Client: The target is a type II toxin-antitoxin system RelE/ParE family toxin from Coriobacteriales.

Target sequence: MDKLYATKKLEEICTDEKKCRRMRPDIAKGIKLRHNALETAYDLDDLTSLDLGGRWHQLHGNRKNQWAGKLTKNYRIIVEPINGSIKVTEIEKTTDKASAIKVISIEDYH

Starting antibody Fv: VH: QVQLVQSGAEVKKPGSSVKVSCKASGYSISDYILHWVRQAPGQGLEWIGWIVPGEDDTEYNEKFKGKATITADESTNTAYMELSSLRSEDTAVYYCAREQTIIPFHYWGQGTLVTVSS VL: DIQMTQSPSTLSASVGDRVTITCRSSQSLSNFFSSNRLEWYQQKPGKAPKLLIYKTSNLQSGVPARFSGSGSGTEFTLTISSLQPDDFATYYCFQAHNGLATFGQGTKVEVK

Backbone model:
Amino acid sequence: MDKLYATKKLEEICTDEKKCRRMRPDIAKGIKLRHNALETAYDLDDLTSLDLGGRWHQLHGNRKNQWAGKLTKNYRIIVEPINGSIKVTEIEKTTDKASAIKVISIEDYH
Amino acid sequence: QVQLVQSGAEVKKPGSSVKVSCKASGYSISDYILHWVRQAPGQGLEWIGWIVPGEDDTEYNEKFKGKATITADESTNTAYMELSSLRSEDTAVYYCAREQTIIPFHYWGQGTLVTVSS
Amino acid sequence: DIQMTQSPSTLSASVGDRVTITCRSSQSLSNFFSSNRLEWYQQKPGKAPKLLIYKTSNLQSGVPARFSGSGSGTEFTLTISSLQPDDFATYYCFQAHNGLATFGQGTKVEVK
């Protein structure tokens, strides 16, 4: 599954373990676990069934095209599926089997 | 090379407790989910629970809540499962198992026979 | 919790037979993109289980092509197209849909 990142900093934190441990030691273990699952998953269905510790869940309302995965008790990684030429934020249903996934943000759920 | 080596067989009396260890080599236990599964003599496989080492996050089969406690020690690269208030029906082979990529139980420990008898 | 029921519990067969084992879940295993995640394991006496099929129909590396899996929703099958002597074993289906894992009760395939 192809991975896209909303910002260069997100890409660095997710893909460079040494930088992640230096910049965000508080979430580095969670990032590694969730990102390893993203690397191996075919799609979001793989993610929810493969990455049990991520406790992945769909967000609500205008964010219903987004999913949250656990990094710590309070922090989450937010992702959304992307489908070819169609913007994922405009599509609420299954569109294909081999989509890219975009890392949107790391959020504090306090 | 990934290996999971479990502690040796145990004979216990009813009402006592047991702690089974699972020492990992070839990887860090912090990187993967570890599961515990049991198999009573002549019976099927029964999932007990999983742990995400280092995050102290666990989940249990409802049947084993209050019965099993799963822990891990990252410094020794070892996971543990403790069973309390042992009864004869807890006699089983207990396995630890690790997922690999998209395979939930790719690596298995050799199993630990726990026998509970009066 | 999702319960998994296998049938038959025991199956007597001869080398060369086509063997089919079914697994039924108490809830649909269909996910958001309509995929179904169900695994099949083989276990021989005194040994830990071995993965055969993952994600319903994908053959694990090193597993003979005579094994195949299919199904969706609540109904899944494992098929051995031509049973070999090495295939006499117990077979388990497995799911972890919704973060809680369950095995089927097992199907023992024994010599007729």
């Amino acid at each position: 599954m192809d991975k896209l990142y909303a910002t260069k900093k997100l890409e660095e934190i997710c893909t460079d373990e040494k930088k992640c441990r230096r910049m965000r030691p508080d979430i580095a273990k969670g990032i590694k676990l969730r990102h390893n699952a993203l690397e191996t998953a075919y799609d979001l269905d793989d993610l929810t069934s493969l990455d049990l510790g991520g406790r992945w869940h769909q967000l609500h309302g205008n964010r219903k095209n987004q999913w949250a995965g656990k990094l710590t008790k309070n922090y989450r990684i937010i992702v959304e599926p992307i489908n070819g030429s169609i913007k994922v934020t405009e599509i609420e249903k299954t569109t294909d089997k081999a989509s890219a996934i975009k890392v949107i943000s790391i959020e504090d759920y306090h | 090379q990934v290996q999971l080596v479990q502690s040796g067989a145990e004979v216990k009396k009813p009402g006592s407790s047991v702690k089974v260890s699972c020492k990992a080599s070839g990887y860090s236990i912090s990187d993967y989910i570890l599961h515990w599964v049991r198999q009573a003599p002549g019976q099927g496989l029964e999932w007990i629970g999983w742990i995400v080492p280092g995050e102290d996050d666990t989940e249990y089969n409802e049947k084993f809540k209050g019965k099993a406690t799963i822990t891990a020690d990252e410094s020794t690269n070892t996971a543990y499962m403790e069973l309390s208030s042992l009864r004869s029906e807890d006699t089983a082979v207990y396995y630890c198992a690790r997922e690999q990529t998209i395979i939930p139980f790719h690596y298995w420990g050799q199993g630990t026979l726990v026998t509970v008898s009066s | 919790d999702i319960q998994m029921t296998q049938s038959p519990s025991t199956l007597s067969a001869s080398v060369g037979d086509r063997v089919t084992i079914t697994c039924r879940s108490s809830q649909s295993l269909s996910n958001f993109f309509s995929s179904n995640r169900l695994e099949w394991y083989q276990q021989k006496p005194g040994k830990a289980p071995k993965l055969l099929i993952y994600k319903t129909s994908n053959l694990q590396s090193g597993v003979p092509a005579r094994f195949s899996g299919s199904g969706s929703g609540t109904e899944f099958t494992l098929t051995i197209s031509s049973l070999q002597p090495d295939d006499f074993a117990t077979y388990y289906c497995f799911q972890a849909h919704n973060g809680l894992a369950t095995f089927g009760q097992g199907t023992k395939v024994e010599v007729k």

Consultant: All the structures and binding effects we discuss are computed, not measured.

Client: Numbering the heavy chain (HC) and light chain (LC) each sequentially, what happens with HC I103L, LC N31Y and LC S34L?

Consultant: The design ranks about the same, so the start remains our template, the best design so far. LC Asn31 rests against target Asp45, which tyrosine only grazes. The other two positions have little contact before or after, so the leucines find nothing to bury against.

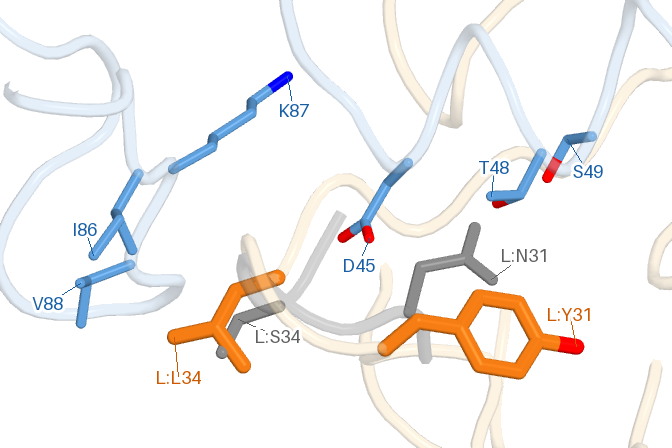
LC S34L and N31Y near target Asp45, Thr48 and Ser49, with old side chains gray, new ones orange and target residues blue. Only one of the repeated predictions is pictured each time, with dashes for its possible hydrogen bonds; the description keeps to bonds found in a majority of the models.

Client: What about HC G54A with LC N31G?

Consultant: This pair is predicted to stabilize the complex and becomes the template. In CDR-H2, alanine's methyl group settles against target Lys29, which glycine hardly reaches. LC Gly31 loosens its contact with target Asp45, while LC Ser35 gains a hydrogen bond to target Asp43. Glycine may let CDR-L1 adjust, but either mutation could be responsible.

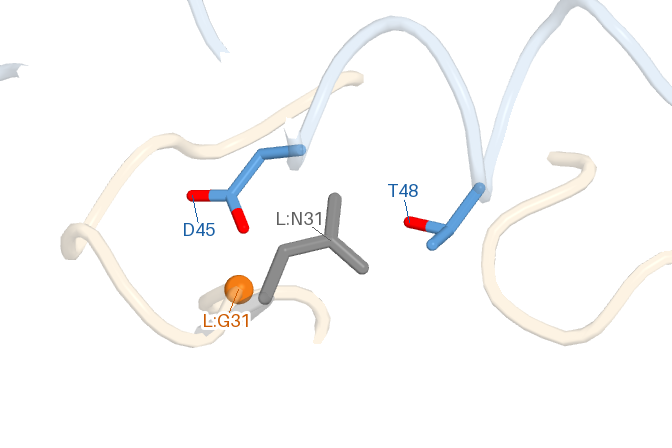
LC N31G beside target Asp45 and Thr48.

Client: Next come LC S30L, G31A, F33L and S35D, all in CDR-L1.

Consultant: They are expected to hurt badly. LC Ser35 hydrogen-bonds to target Asp43 and Asp45, whereas aspartate puts a negative charge beside both and near Asp46. That repulsion probably outweighs its new salt bridge to target Lys97. LC Leu33 also loses phenylalanine's contacts with target Leu44 and Pro81. LC Ala31 meets target Asp45, and position 30 stays off the target.

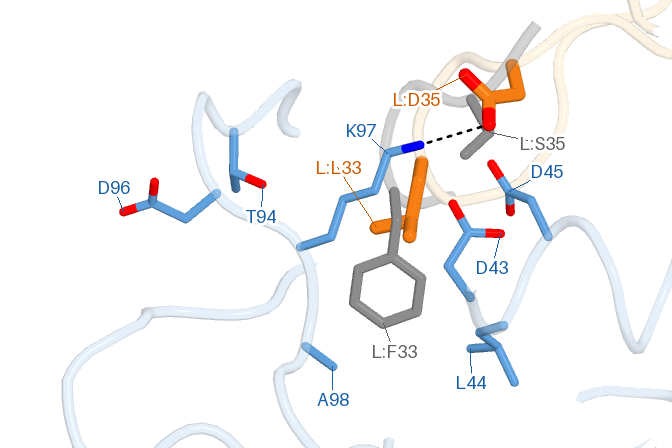
LC F33L and S35D among target Asp43, Leu44, Asp45 and Lys97.

Client: And HC E59A with LC G31P and S35R?

Consultant: That combination underperforms in silico. LC Arg35 pairs with target Asp43, but alanine removes the CDR-H2 salt bridge from HC Glu59 to target Arg55. LC Phe32 also loses its backbone hydrogen bond to target Asp45, perhaps because the neighboring proline constrains the loop.

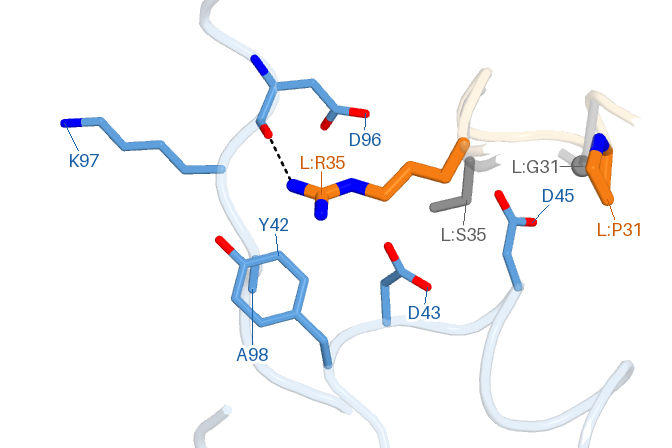
LC S35R and G31P near target Tyr42, Asp43 and Asp45.

Client: How do HC S30T, LC F33I and LC S35G fare?

Consultant: They rank far worse, and the binder cannot be placed on the target with confidence, so there are no new contacts to interpret. HC Ser30 is peripheral in the template. The likelier losses are LC Phe33's ring and LC Ser35's hydrogen-bonding hydroxyl.

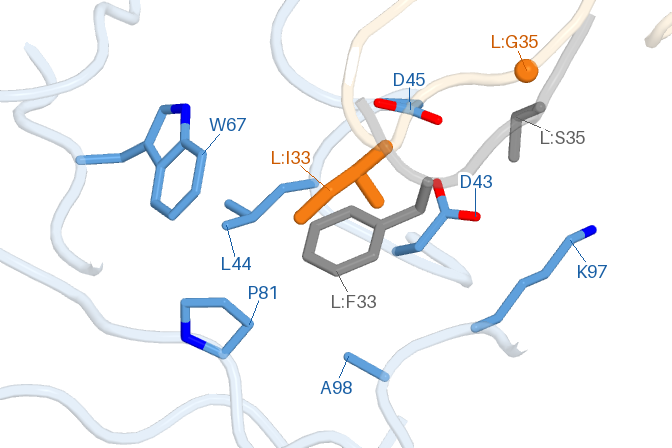
LC F33I and S35G, laid onto the template's pose, near target Asp43, Leu44, Asp45 and Pro81.

Client: Suppose we take HC I102L, LC F33Y and LC R37Y.

Consultant: The result is expected to be a stronger binder, and it is the new template. LC Tyr37 gives up arginine's salt bridge to target Asp46 but hydrogen-bonds to that residue's side chain and backbone, while lying along Asp45, Ser49 and Leu50. LC Tyr33 keeps the backbone bond to target Asp45 and shifts from Leu44 and Pro81 toward Asp43 and Lys97. In CDR-H3, Leu102 retains target Thr40 and Leu50. Tyrosine's mix of ring and hydroxyl plausibly suits this partly polar surface, though the three mutations share the credit.

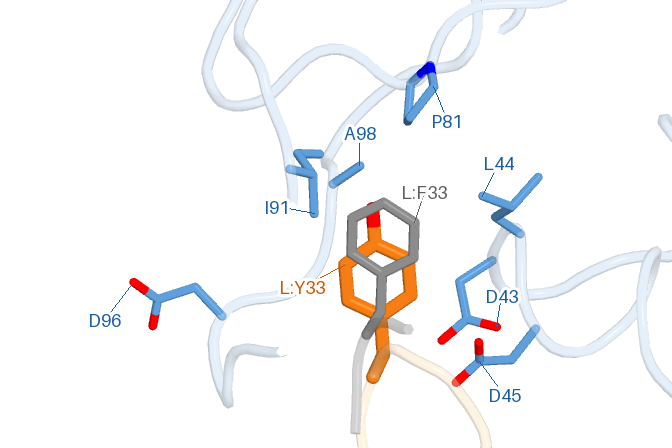
LC F33Y near target Asp43, Leu44, Asp45 and Pro81.

Client: What do HC E59P and LC S34N do?

Consultant: They are predicted to destabilize the complex severely. Target Arg55 loses its salt bridge to HC Glu59, its backbone hydrogen bond with HC Thr58 and its contact with HC Trp50. Proline probably disturbs the local backbone as well as removing the charge. LC Asn34 only brushes the target.

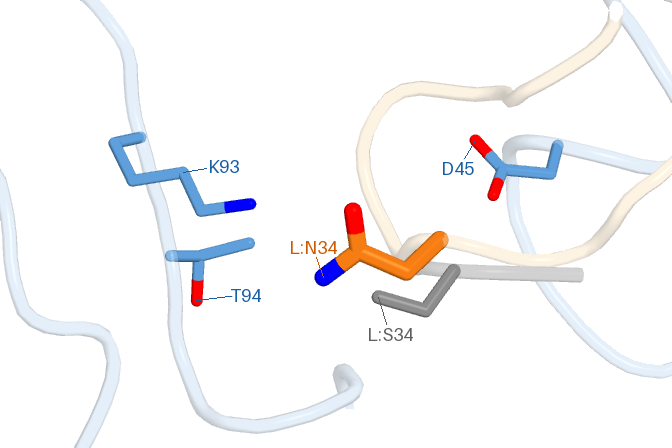
LC S34N near target Asp45, Lys93 and Thr94.

Client: Then HC S30G and W50Y, with LC G31P and Y37R?

Consultant: This design ranks much worse. HC Tyr50 adds hydrogen bonds to target Arg55 and the Leu52 backbone, and LC Arg37 pairs with target Asp43 and Asp46. Elsewhere, however, HC Asp31 and Glu74 lose their salt bridges to target Lys32 and Lys29, respectively. The glycine and proline make little contact. The binder may shift overall, but no single cause can be picked out.

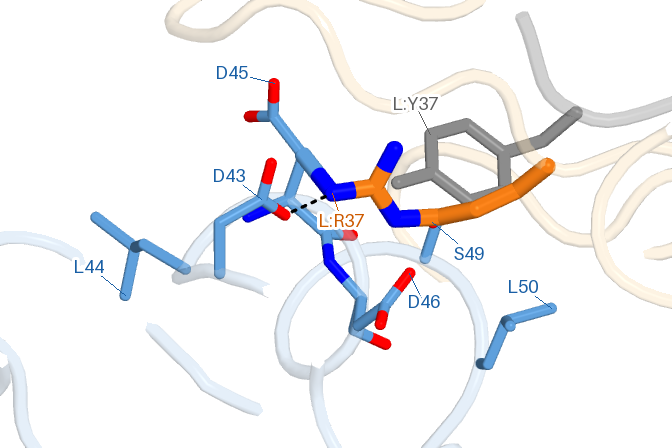
LC Y37R near target Asp43, Asp45, Asp46, Ser49 and Leu50.

Client: Where do HC F105A and LC F32I land?

Consultant: They outperform the template in silico and are carried forward. LC Ile32 keeps the backbone hydrogen bond to target Asp45 and adds a hydrophobic contact with Trp67, against which its compact shape may fit better. HC position 105 has no lasting target contact either way, so any effect there is presumably indirect. HC Ile33 also regains contact with target Leu52.

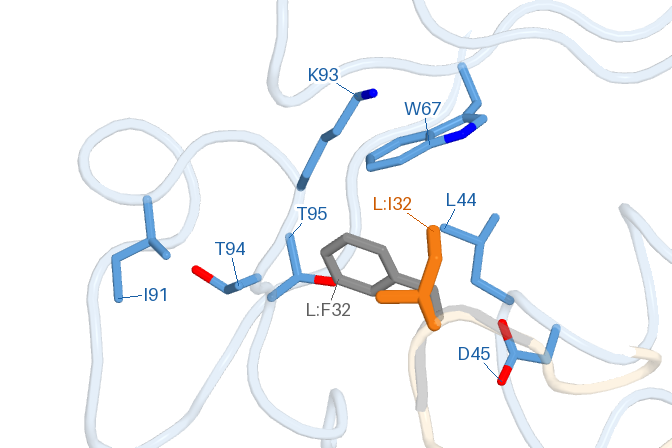
LC F32I near target Leu44, Asp45 and Trp67.

Client: How about LC G31N, Y37H and H97Y?

Consultant: Expect a much weaker binder from the predictions. LC His37 still hydrogen-bonds to target Asp46, but lacks tyrosine's bond to its backbone and the contact with Asp45. In CDR-L3, Tyr97 loses histidine's hydrogen bond to target Ser49, and LC Asn31 merely skims the surface. A weakened hold on this target helix is the likely cost.

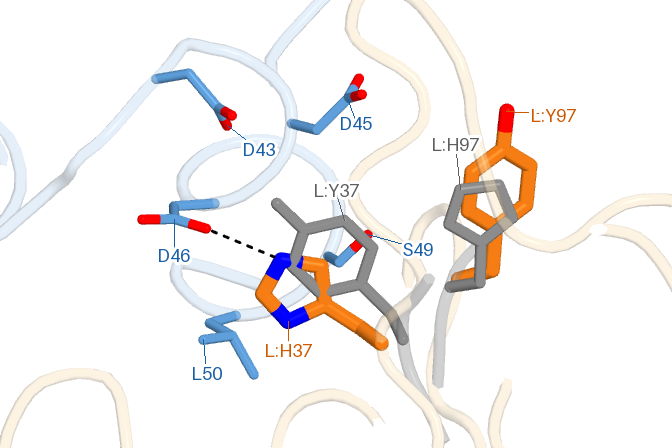
LC Y37H and H97Y near target Asp45, Asp46, Ser49 and Leu50.

Client: What follows from HC I33L, E55D, T101P and P104L?

Consultant: Together they are expected to help, and they join the template. HC Asp55, although shorter than glutamate, forms a salt bridge with target Lys70 that the template lacks. HC Leu104 covers target Leu52 as well as Leu50, extending the hydrophobic contact. HC Leu33 and Pro101 keep their predecessors' partners, target Leu52 and Thr40. The salt bridge and the extra burial are both plausible contributors.

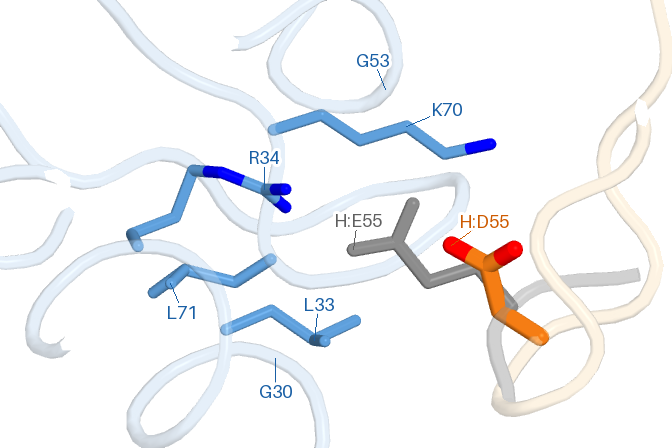
HC E55D near target Leu33, Lys70 and Leu71.

Client: And HC S30T with LC G31N?

Consultant: The ranking is essentially unchanged, so the template stays. LC Asn31 hydrogen-bonds to target Thr48, Ser49 and the Asp45 backbone, but LC His97 loses its own bond to Ser49. HC Thr30 remains peripheral. New polar contacts may gain little when they displace others or replace bonds to water.

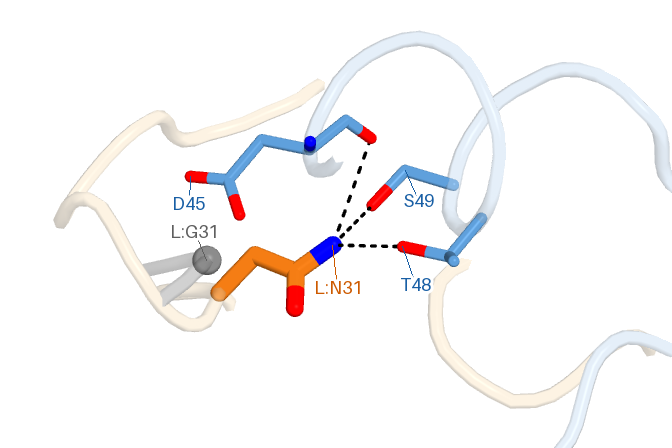
LC G31N beside target Asp45, Thr48 and Ser49.

Client: Now consider HC P101L, LC I32W and LC K55E.

Consultant: This set is predicted to destabilize the complex. HC Leu101 still meets target Thr40, and LC Trp32 preserves isoleucine's contacts. The clearest change is in CDR-L2, where the salt bridge from Lys55 to target Asp46 gives way to two neighboring negative charges, which probably repel.

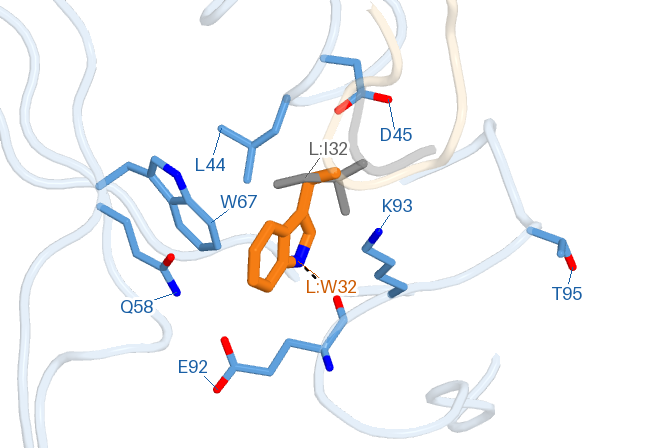
LC I32W near target Leu44, Asp45 and Trp67.

Client: What is the outcome for HC A54D and LC S35N?

Consultant: They rank worse, even though LC Asn35 hydrogen-bonds to target Asp43 and Asp45, which serine hardly contacts in this template. HC Asp54 presses against target Lys29 and Leu33 without forming a salt bridge, and HC Asp31 loses its pairing with target Lys32. An unpaired charge beside a leucine could be the cost.

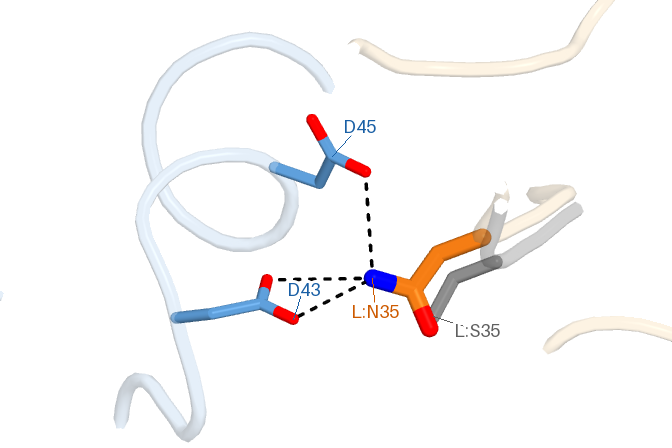
LC S35N beside target Asp43 and Asp45.

Client: How do HC L102Y and LC H97F compare?

Consultant: They perform about like the template in silico and are not kept. HC Tyr102 gains a hydrogen bond to the backbone of target Thr40 but gives up leucine's contacts with Tyr42 and Leu50. LC Phe97 leans on target Ser49 in place of hydrogen-bonding to it. These trades may cancel.

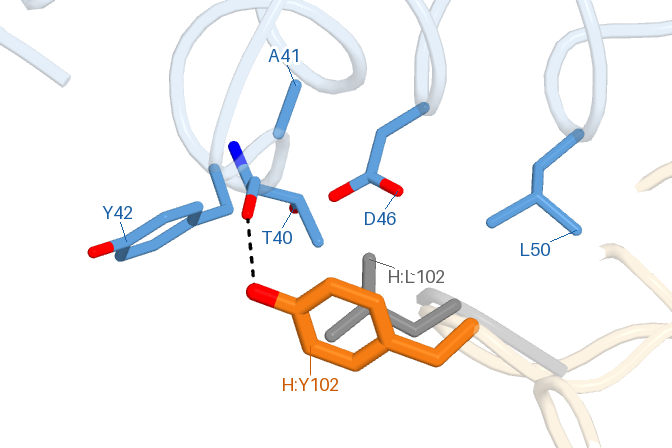
HC L102Y among target Thr40, Tyr42, Asp46 and Leu50.

Client: What about HC L33M with L102A?

Consultant: That pair is expected to hurt. HC Met33 still contacts target Leu52, but HC Ala102 falls short of target Tyr42 and Asp46 and scarcely reaches Leu50. The space left by leucine is the likelier explanation.

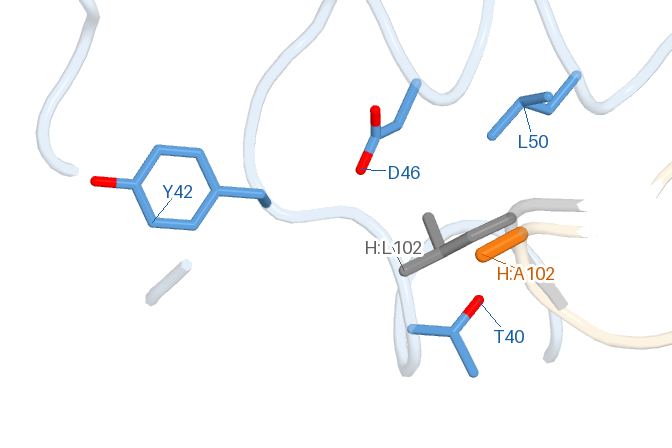
HC L102A near target Tyr42, Asp46 and Leu50.

Client: And HC L104I with LC S30T?

Consultant: They make no appreciable difference to the ranking, and the template stands. LC position 30 stays away from the target. HC Ile104 loses target Leu52 and only grazes Leu50, so the contacts do not explain why it is tolerated.

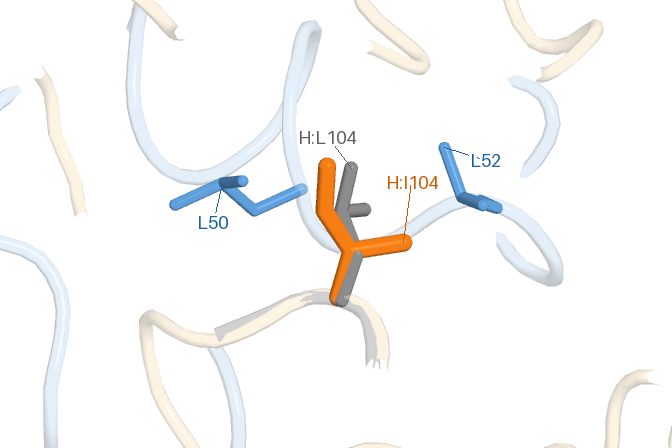
HC L104I beside target Leu50 and Leu52.

Client: Which design is best overall?

Consultant: The one carrying HC I33L, G54A, E55D, T101P, I102L, P104L and F105A, with LC N31G, F32I, F33Y and R37Y. It ranks far better than the start, and its interface is predicted with confidence.

Final sequence: VH: QVQLVQSGAEVKKPGSSVKVSCKASGYSISDYLLHWVRQAPGQGLEWIGWIVPADDDTEYNEKFKGKATITADESTNTAYMELSSLRSEDTAVYYCAREQPLILAHYWGQGTLVTVSS VL: DIQMTQSPSTLSASVGDRVTITCRSSQSLSGIYSSNYLEWYQQKPGKAPKLLIYKTSNLQSGVPARFSGSGSGTEFTLTISSLQPDDFATYYCFQAHNGLATFGQGTKVEVK

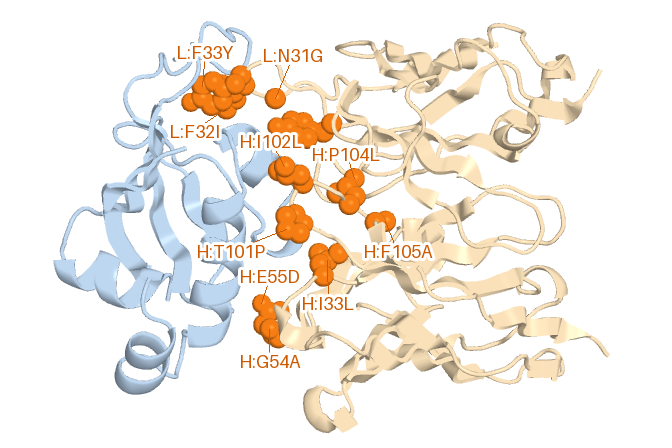
The final complex, with the target pale blue, the binder pale orange and side chains that differ from the start as orange spheres.

Client: So what does this target want from a binder?

Consultant: The predictions favor matching three patches, though mutations always come in groups, so each preference is an inference. The target's basic patch takes acidic partners: HC Asp31 for Lys32, HC Glu74 for Lys29, HC Asp55 and Asp57 for Lys70, and HC Asp57 and Glu59 for Arg55.

Around target Leu50 and Leu52, the predictions favor hydrophobic side chains, namely HC Leu33, Trp50, Leu102 and Leu104. Position 102 appears to need bulk, with tyrosine tolerated.

At the target's acidic Asp43, Asp45 and Asp46, they favor LC Tyr33 and Tyr37, a positive LC Lys55, and backbone hydrogen bonds from LC positions 32 and 33, with LC Ile32 against target Trp67. LC Ser35 is best left alone, since every design replacing it ranks worse.

Avoid negative charges facing that acidic patch, removing HC Glu59 or the ring at LC position 33, shrinking HC Leu102 to alanine, and swapping LC Tyr37 for histidine or arginine.